# Tuning a nanobody against a SWIM-type domain

The target is a SWIM-type domain-containing protein from the TACK group of archaea, and the binder is a nanobody. Every structure here is computed, and every change in binding is a prediction rather than a measurement.

Target sequence: MYYDESVLKSFKLKFKFKGKSWINRCIERLSDIIETDHPNVWFVKGRIEFGDYNPFYKVVFFSDFKCYFCTCYSMDKRYYLVRMRDICTHIGSVILWRMLRGELFEKYRSM

Starting nanobody: EVQLVESGGGLVQAGGSLRLSCVASGITLEKRVMAWYRQPPGNERDWVATIEDEELTYADSVKGRFTVSRDNAKNTLYLQMNSLEPEDTATYYCWDIQRDIWGQGTLVTVSS

This is the structural model for those sequences.
């Protein structure tokens, strides 16, 4: 699959505090994303090679707070806003997916 | 109103076959990403199979024995279960992943 190089560069800059492996896993997870009928809800298919043991992870974006949630945090953090430092590759992949589709255009413009 | 209703469960001898149905009302199943799950007695729900467009994926424990299909004219998702084993005993659920809705489940009991 071909990806917009300028979007990929923007994503890498946004998450430069993450390691290269984390970035690469987000890119690989792009094919795992399942859109739902709710515009701020996705499911991400699990990958055993990435340490996942569930077949699906639910990712939610709370637009009022501009924050994400993923069910991979359910054992330690039942409901809450996930900070960028603690962001998982499930959330990271959804962010990249949205950037590639132009859905985060306002962030691009504020740069 | 949107509903998924499973049926076709029952008691079957080991080695036997059953076909489960998941009939949708209020929604069209065509091209939806759907899955089958099962919940053995006293256990969590386990993934069985997923259908995404024309792509089918299966849990290792059921590969070669179970087959998912979809009949768009009847708005129905099927799970054909062959070579059933006692370990297949569970309540089987269908899931519309994109709407995040589940059916009520249908019980399959496989006796030895």
């Amino acid at each position: 699959m071909y990806y917009d190089e300028s979007v990929l560069k923007s994503f890498k800059l946004k998450f430069k505090f993450k390691g290269k492996s984390w970035i690469n896993r987000c890119i690989e997870r792009l094919s795992d994303i399942i859109e739902t009928d709710h515009p701020n809800v996705w499911f991400v298919k699990g990958r055993i090679e990435f340490g996942d043991y569930n077949p699906f992870y639910k990712v939610v974006f709370f637009s009022d707070f501009k924050c994400y949630f993923c069910t991979c945090y359910s054992m330690d953090k039942r409901y809450y806003l996930v900070r960028m430092r603690d962001i998982c590759t499930h959330i990271g992949s959804v962010i990249l997916w949205r950037m590639l589709r132009g859905e985060l255009f306002e962030k691009y413009r504020s740069m | 109103e949107v509903q998924l209703v499973e049926s076709g469960g029952g008691l079957v001898q080991a080695g036997g076959s059953l076909r489960l149905s998941c009939v949708a009302s209020g929604i069209t199943l065509e091209k939806r990403v759907m899955a089958w799950y099962r919940q053995p007695p006293g256990n969590e729900r386990d993934w069985v199979a997923t259908i995404e467009d024309e792509e089918l994926t299966y849990a290792d424990s059921v590969k070669g024995r179970f087959t998912v299909s979809r009949d768009n004219a009847k708005n129905t998702l099927y799970l054909q279960m062959n070579s059933l084993e006692p370990e297949d005993t569970a309540t089987y659920y269908c899931w519309d992943i994109q709407r995040d809705i589940w059916g009520q489940g249908t019980l399959v009991t496989v006796s030895s």

Residues are numbered sequentially along each chain, not by an antibody numbering scheme. Swaps always refer to the binder.

The starting design sits on a patch of strands and loops. From CDR3, Trp95 and Ile97 rest against the target's Phe43 and Phe56, while Asp100 touches Phe43 and forms a salt bridge with the target's Lys58. The binder's Gln98 hydrogen-bonds to the backbone of target Glu35 and pairs backbone to backbone with target Asp37. That aspartate also forms salt bridges with the binder's Arg32 and Arg99.

In CDR1, Val33 meets target Ile34. In CDR2, Thr50 lies against target Phe56 and Glu52 forms a salt bridge with target Lys45. The framework's Trp47 covers target Pro55. This design is the current lead until a variant improves on it.

## Trial 1: Met34→Leu/Glu52→Gln

With Met34→Leu/Glu52→Gln, the modelled interaction gets stronger. Glutamine keeps the reach of glutamate without its charge, so the salt bridge with target Lys45 becomes a hydrogen bond. A neutral partner may suffice here because it costs less to strip of water. Binder position 34 has no consistent target contact with either side chain, though it could act through the nanobody's fold. Neither swap can take sole credit, and both enter the current lead.

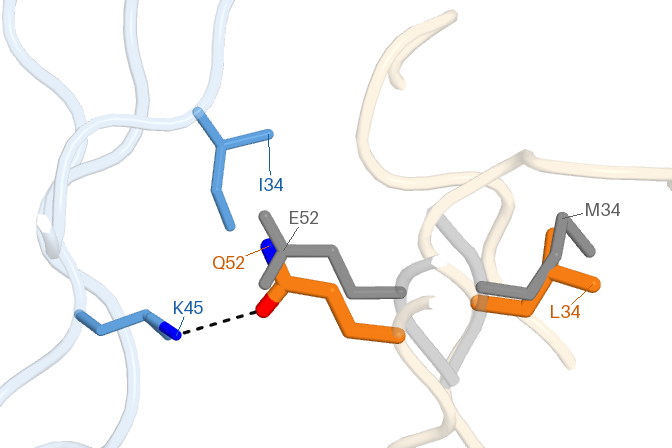
Glu52→Gln and Met34→Leu are shown with target Ile34 and Lys45, with old side chains in gray, new ones in orange and target residues in blue. Here and below, any dashes link polar atoms that lie close in one sampled model; the text follows the consensus of the predictions, so the two can differ.

## Trial 2: Val33→Pro/Ile97→Phe

The predicted effect of Val33→Pro/Ile97→Phe is strongly negative. Val33 contacts target Ile34 and Ile97 contacts target Phe43 and Phe56, but the variant has no reliable placement, so its contacts are unknown. Proline may distort CDR1, or phenylalanine may be too bulky beside the target's rings. The current lead stays.

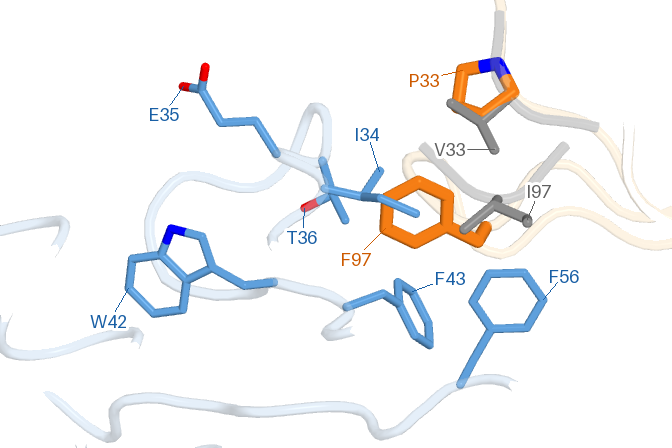
Ile97→Phe and Val33→Pro are laid onto the earlier design's pose, near target Ile34, Phe43 and Phe56.

## Trial 3: Ile97→Pro/Arg99→Tyr

Ile97→Pro/Arg99→Tyr makes the modelled interaction much weaker. The variant cannot be positioned with confidence. Tyrosine cannot reproduce the salt bridge between Arg99 and target Asp37. Proline, meanwhile, removes the branched side chain facing the target's phenylalanines and may bend CDR3 beside its backbone hydrogen bonds. Neither swap is kept.

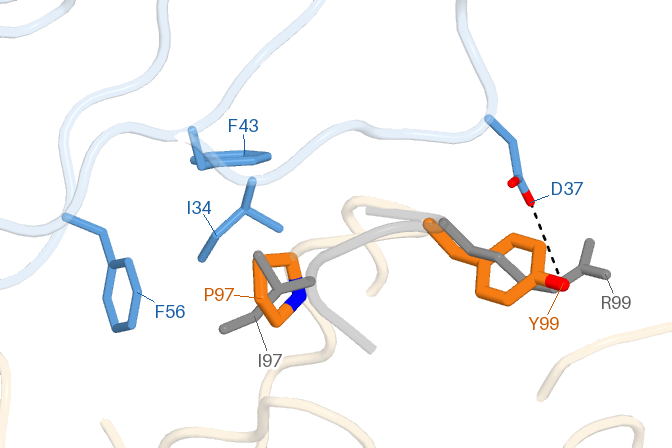
Ile97→Pro and Arg99→Tyr appear with target Ile34, Asp37, Phe43 and Phe56.

## Trial 4: Gln52→Leu/Ile97→Ala

For Gln52→Leu/Ile97→Ala, predicted binding drops sharply. No dependable arrangement of the complex emerges. Leucine cannot accept the hydrogen bond that Gln52 takes from target Lys45, and alanine probably leaves a gap where Ile97 meets target Phe43 and Phe56. Either loss could matter, and the current lead is unchanged.

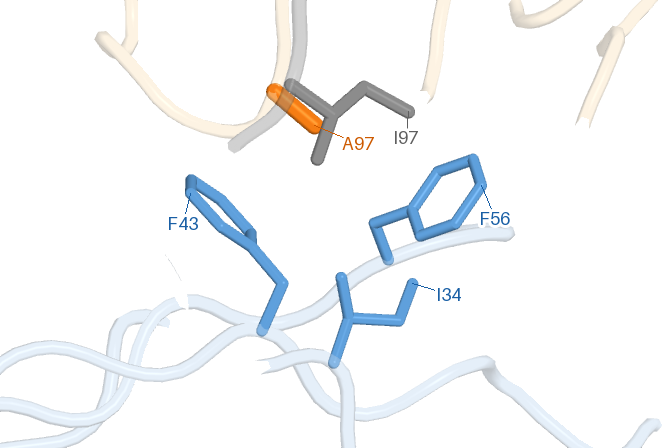
Ile97→Ala is drawn beside target Ile34, Phe43 and Phe56.

## Trial 5: Gln98→Asn/Arg99→Lys

Gln98→Asn/Arg99→Lys has a positive predicted effect. The shorter Asn98 gives up a contact that Gln98 makes with target Ile34 in the current lead, but keeps the hydrogen bond to the backbone of target Glu35 and the backbone pairing with Asp37. Lys99 preserves the salt bridge to Asp37 and also lies against that residue.

Both swaps retain the chemistry while changing the shape, which may let CDR3 settle more comfortably along this stretch of the target. The pair is carried forward.

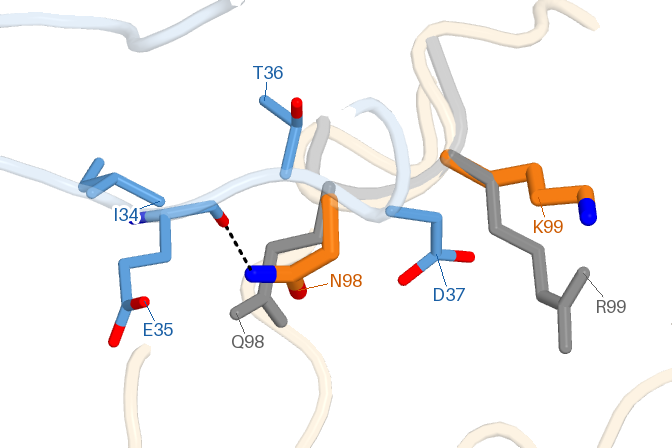
Gln98→Asn and Arg99→Lys are shown along target Ile34, Glu35, Thr36 and Asp37.

## Trial 6: Val33→Leu/Trp95→Met

After Val33→Leu/Trp95→Met, the modelled interaction is far weaker. Where the variant sits is uncertain. Trp95 offers target Phe43 and Phe56 a broad, rigid surface that flexible methionine probably cannot match. Leucine may also fit less well than valine against target Ile34. Both swaps are dropped.

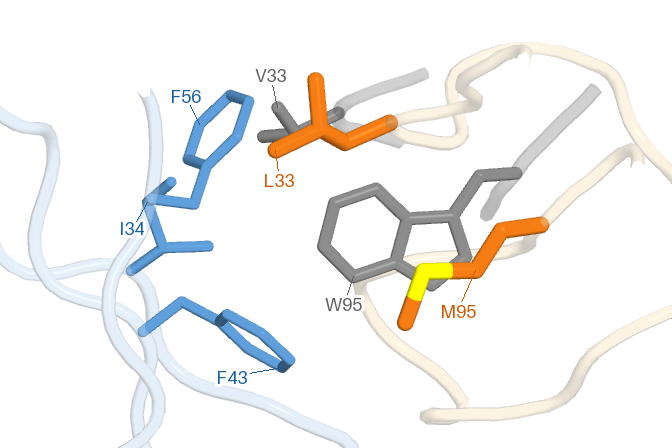
Trp95→Met and Val33→Leu appear with target Ile34, Phe43 and Phe56.

## Trial 7: Trp95→Val/Asp100→Thr

Trp95→Val/Asp100→Thr has a large negative effect on predicted binding. The variant finds no convincing position on the target. Valine is much smaller than the tryptophan that covers target Phe43 and Phe56, while threonine lacks the charge that pairs Asp100 with target Lys58. Both original residues touch Phe43, so the swaps plausibly undermine the same patch. The current lead holds.

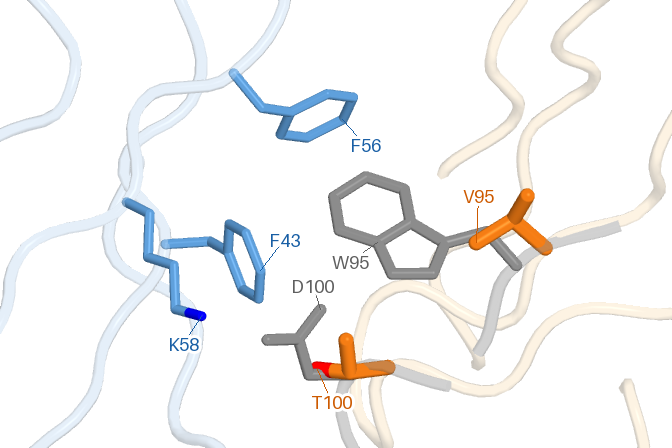
Asp100→Thr and Trp95→Val are drawn with target Phe43, Phe56 and Lys58.

## Trial 8: Ile97→Leu/Lys99→Ser

Ile97→Leu/Lys99→Ser strengthens the modelled interaction. Leu97 contacts target Ile34, Phe43 and Phe56, as Ile97 does in the current lead. It has the same volume but branches farther from the backbone, which may suit this hydrophobic patch.

Ser99 loses the salt bridge and only grazes target Asp37, and the binder's Asp96 now lies near that like-charged residue. Both changes look unfavorable, so the contacts do not readily explain the gain. They do show that a salt bridge from position 99 is dispensable in this setting. The variant becomes the current lead.

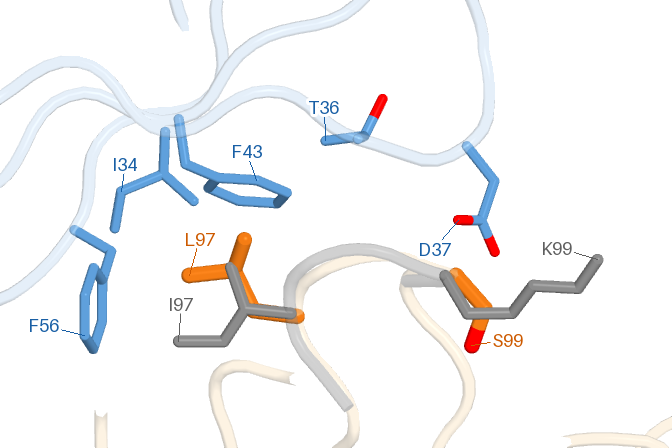
Ile97→Leu and Lys99→Ser are shown with target Ile34, Asp37, Phe43 and Phe56.

## Trial 9: Arg32→Tyr/Thr50→Asp

The modelled interaction weakens greatly with Arg32→Tyr/Thr50→Asp. No trustworthy pose is available to inspect. Tyrosine removes the positive charge that Arg32 presents to target Asp37, perhaps more important now that Lys99 is gone. Aspartate puts a charge where Thr50 touches target Phe56, and burying charge against a nonpolar ring is generally costly. Neither swap is retained.

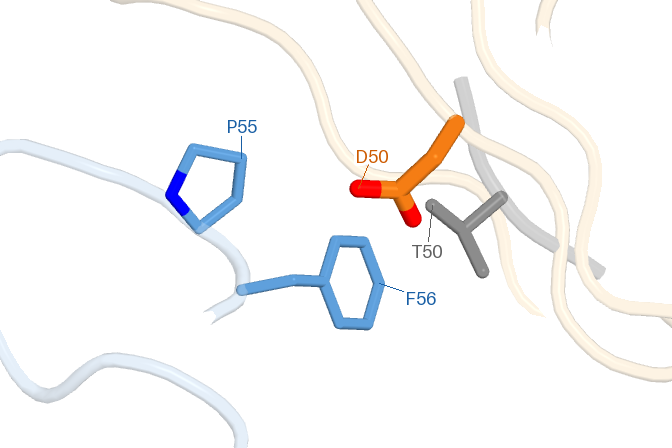
Thr50→Asp appears beside target Pro55 and Phe56.

## Trial 10: Ser99→Thr/Asp100→Gly

With Ser99→Thr/Asp100→Gly, the predicted effect is strongly negative. The variant's placement is unresolved. Ser99 makes only a glancing contact with target Asp37, whereas Asp100 touches target Phe43 and pairs with Lys58. Glycine removes that side chain and may loosen the loop, making it the likelier cause, although threonine is not tested alone. The current lead remains.

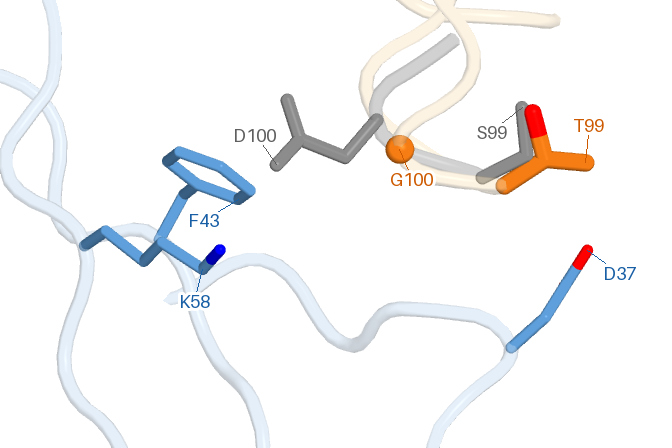
Asp100→Gly and Ser99→Thr are drawn with target Asp37, Phe43 and Lys58.

## Trial 11: Val33→Phe/Thr50→Leu

Val33→Phe/Thr50→Leu leaves predicted binding much weaker. The complex has no well-defined arrangement. Val33 and Thr50 are compact residues lying against target Ile34 and Phe56, respectively. Their replacements are hydrophobic, like those partners, but larger, and may hold the surfaces apart. Both are set aside.

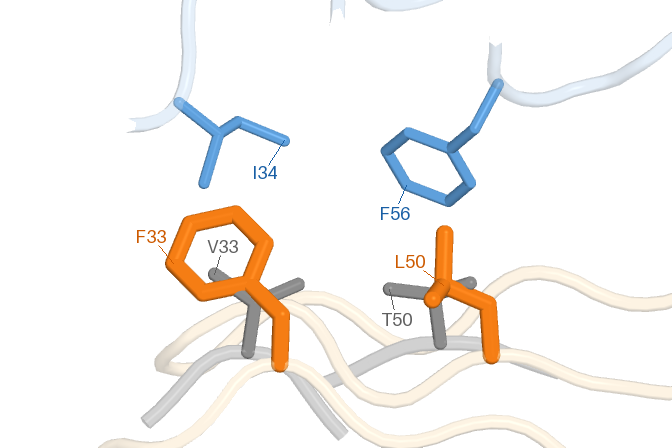
Val33→Phe and Thr50→Leu are shown beside target Ile34 and Phe56.

## Trial 12: Trp95→Leu/Asp100→Tyr

Under Trp95→Leu/Asp100→Tyr, the modelled interaction gets far weaker. Leu95 makes no lasting contact, leaving target Phe43 and Phe56 without their tryptophan partner. Tyr100 still touches Phe43 but loses the salt bridge to target Lys58, and the binder's Leu97 slips away from target Ile34.

The binder's Glu55 gains a salt bridge with target Lys45, and its Asp96 is no longer close to target Asp37. These apparent benefits evidently do not make up for the losses. The current lead is kept.

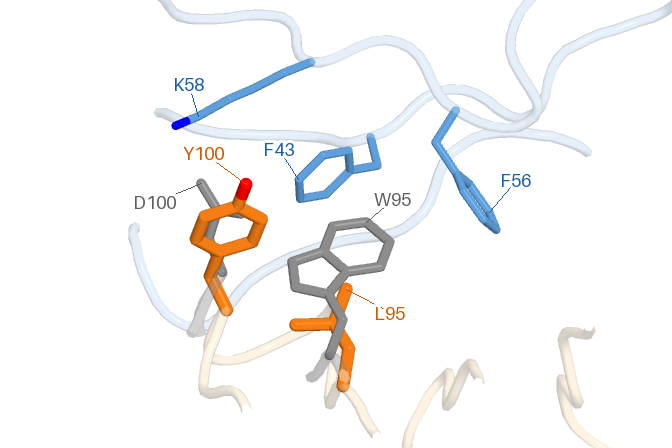
Asp100→Tyr and Trp95→Leu appear with target Phe43, Phe56 and Lys58.

## Trial 13: Val33→Thr/Ser99→Asn

For Val33→Thr/Ser99→Asn, the predicted effect is large and negative. Thr33 still touches target Ile34, Asn99 brushes target Asp37 and His38, and the binder's Asp96 no longer sits near Asp37. Little here explains so large a drop. One possibility is that threonine, although shaped like valine, places a hydroxyl where a nonpolar surface fits better. Neither swap goes forward.

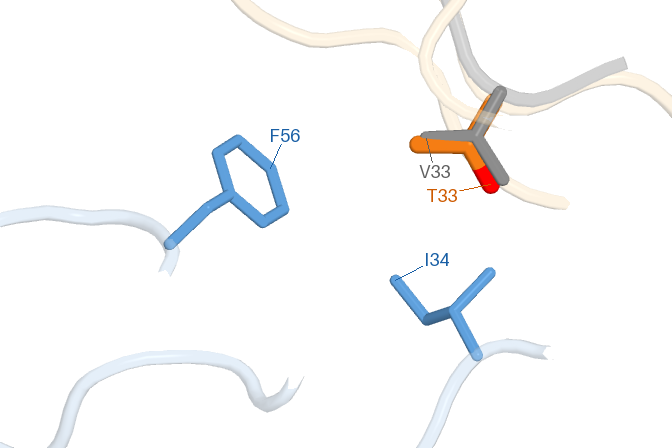
Val33→Thr is drawn with target Ile34 and Phe56.

## Trial 14: Leu97→Phe/Asn98→Asp

Predicted binding falls steeply with Leu97→Phe/Asn98→Asp. The variant cannot be placed reliably. As in trial 2, phenylalanine may crowd the patch formed by target Ile34, Phe43 and Phe56. Aspartate lacks the side-chain hydrogen-bond donor that Asn98 can offer the backbone of target Glu35, and it brings negative charge to an already acidic stretch. The current lead stands.

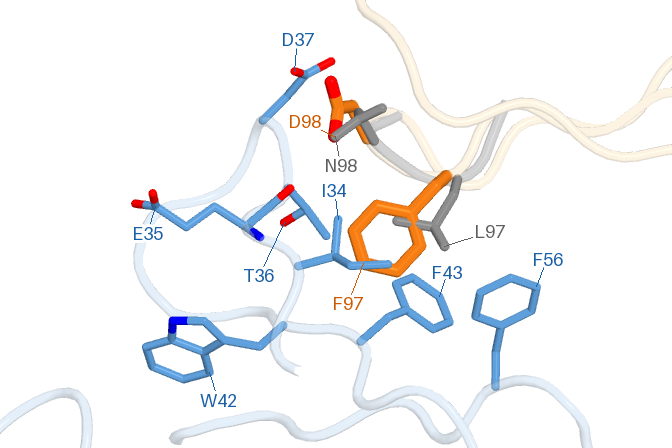
Leu97→Phe and Asn98→Asp are overlaid on the earlier design's pose, near target Ile34, Glu35, Asp37, Phe43 and Phe56.

## Trial 15: Gln52→Glu/Asn98→Ala

Gln52→Glu/Asn98→Ala weakens the modelled interaction. Glu52 turns the hydrogen bond with target Lys45 back into a salt bridge. Ala98 keeps the backbone pairing with target Asp37, which needs no side chain, but loses the hydrogen bond to the backbone of Glu35. That loss is a plausible cause, though a preference for glutamine at 52 would also fit trial 1. Both swaps are discarded.

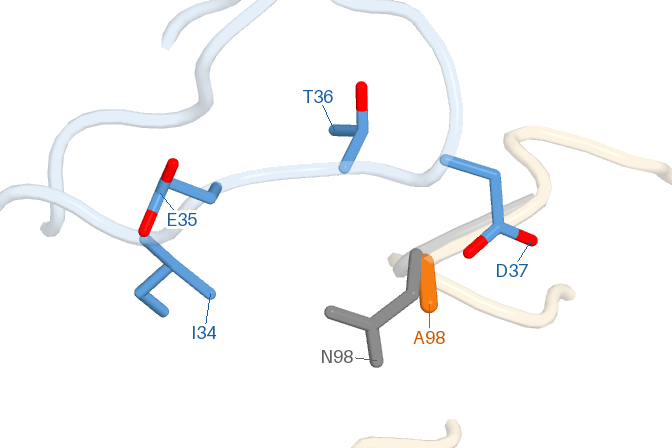
Asn98→Ala is shown along target Ile34, Glu35, Thr36 and Asp37.

## Trial 16: Leu97→Lys/Ser99→Leu

The predicted effect of Leu97→Lys/Ser99→Leu is heavily negative. How the variant would sit is unclear. Lysine brings a charge to the position that faces target Ile34, Phe43 and Phe56, while leucine replaces a small polar residue at the edge of target Asp37. Each appears mismatched to its surroundings, and the current lead is retained.

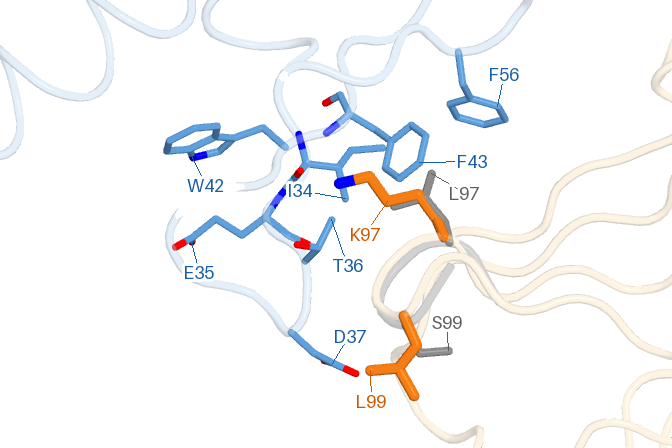
Leu97→Lys and Ser99→Leu are placed on the earlier design's pose, with target Ile34, Asp37, Phe43 and Phe56.

## Trial 17: Val33→Ile/Asn98→Ser

With Val33→Ile/Asn98→Ser, the modelled interaction gets weaker. Ile33 keeps the contact with target Ile34 and also reaches Phe56. Ser98 preserves the backbone pairing with target Asp37 but, like alanine, misses the hydrogen bond to the Glu35 backbone, perhaps because it is too short. The binder's Arg32 also loses its salt bridge with Asp37, and Asp96 is no longer near that target residue. The lost polar bonds may outweigh the added hydrophobic contact, and neither swap is kept.

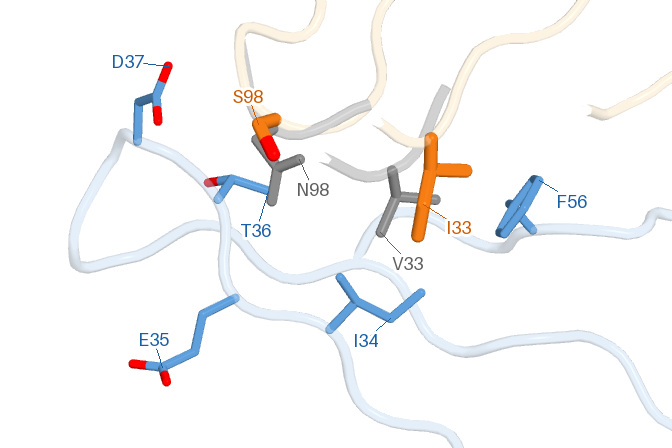
Asn98→Ser and Val33→Ile appear with target Ile34, Glu35, Asp37 and Phe56.

## The best design

The best design is the lead from trial 8, which differs from the start by Met34→Leu/Glu52→Gln/Ile97→Leu/Gln98→Asn/Arg99→Ser. Its predicted binding is far stronger than the starting design's, and its interface is modelled with confidence.

Final nanobody: EVQLVESGGGLVQAGGSLRLSCVASGITLEKRVLAWYRQPPGNERDWVATIQDEELTYADSVKGRFTVSRDNAKNTLYLQMNSLEPEDTATYYCWDLNSDIWGQGTLVTVSS

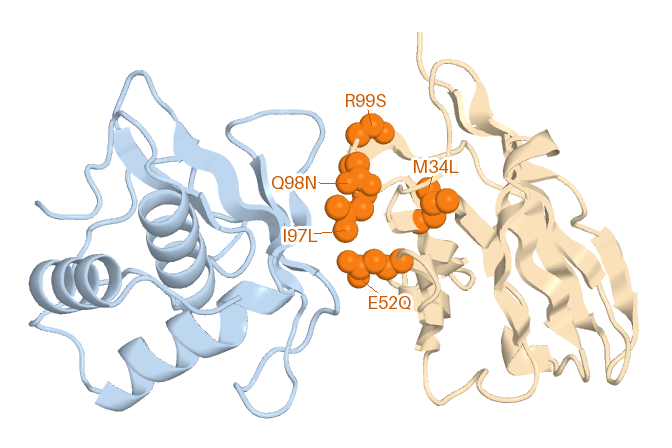
The whole final complex is shown with the target in pale blue, the binder in pale orange and the side chains that differ from the start as orange spheres.

## What this target wants from a binder

Because the swaps come in pairs, preferences at single positions are inferences. The predictions favor covering the target's Ile34, Phe43 and Phe56 with well-fitted hydrophobic side chains: a broad tryptophan at binder position 95, a medium aliphatic residue such as leucine at 97, and compact valine and threonine at 33 and 50. The binder's Trp47 covers target Pro55 but is never varied.

Around that patch, the predictions favor Asp100 for target Lys58, Arg32 for target Asp37 and a polar partner such as Gln52 for target Lys45. Position 98 does best with an amide, here asparagine, that can bond to the backbone of target Glu35 while its own backbone pairs with Asp37. Position 99 needs no positive charge when it is serine alongside Leu97, though that does not mean any residue will do.

The predictions argue against shrinking Trp95, removing the acid at 100, enlarging or adding polarity to Val33, and putting bulk or charge at 50. At 97, avoid aromatic, charged or very small side chains and proline. An extra salt bridge or hydrophobic contact does not by itself improve predicted binding, so judge each swap by what the whole interface keeps.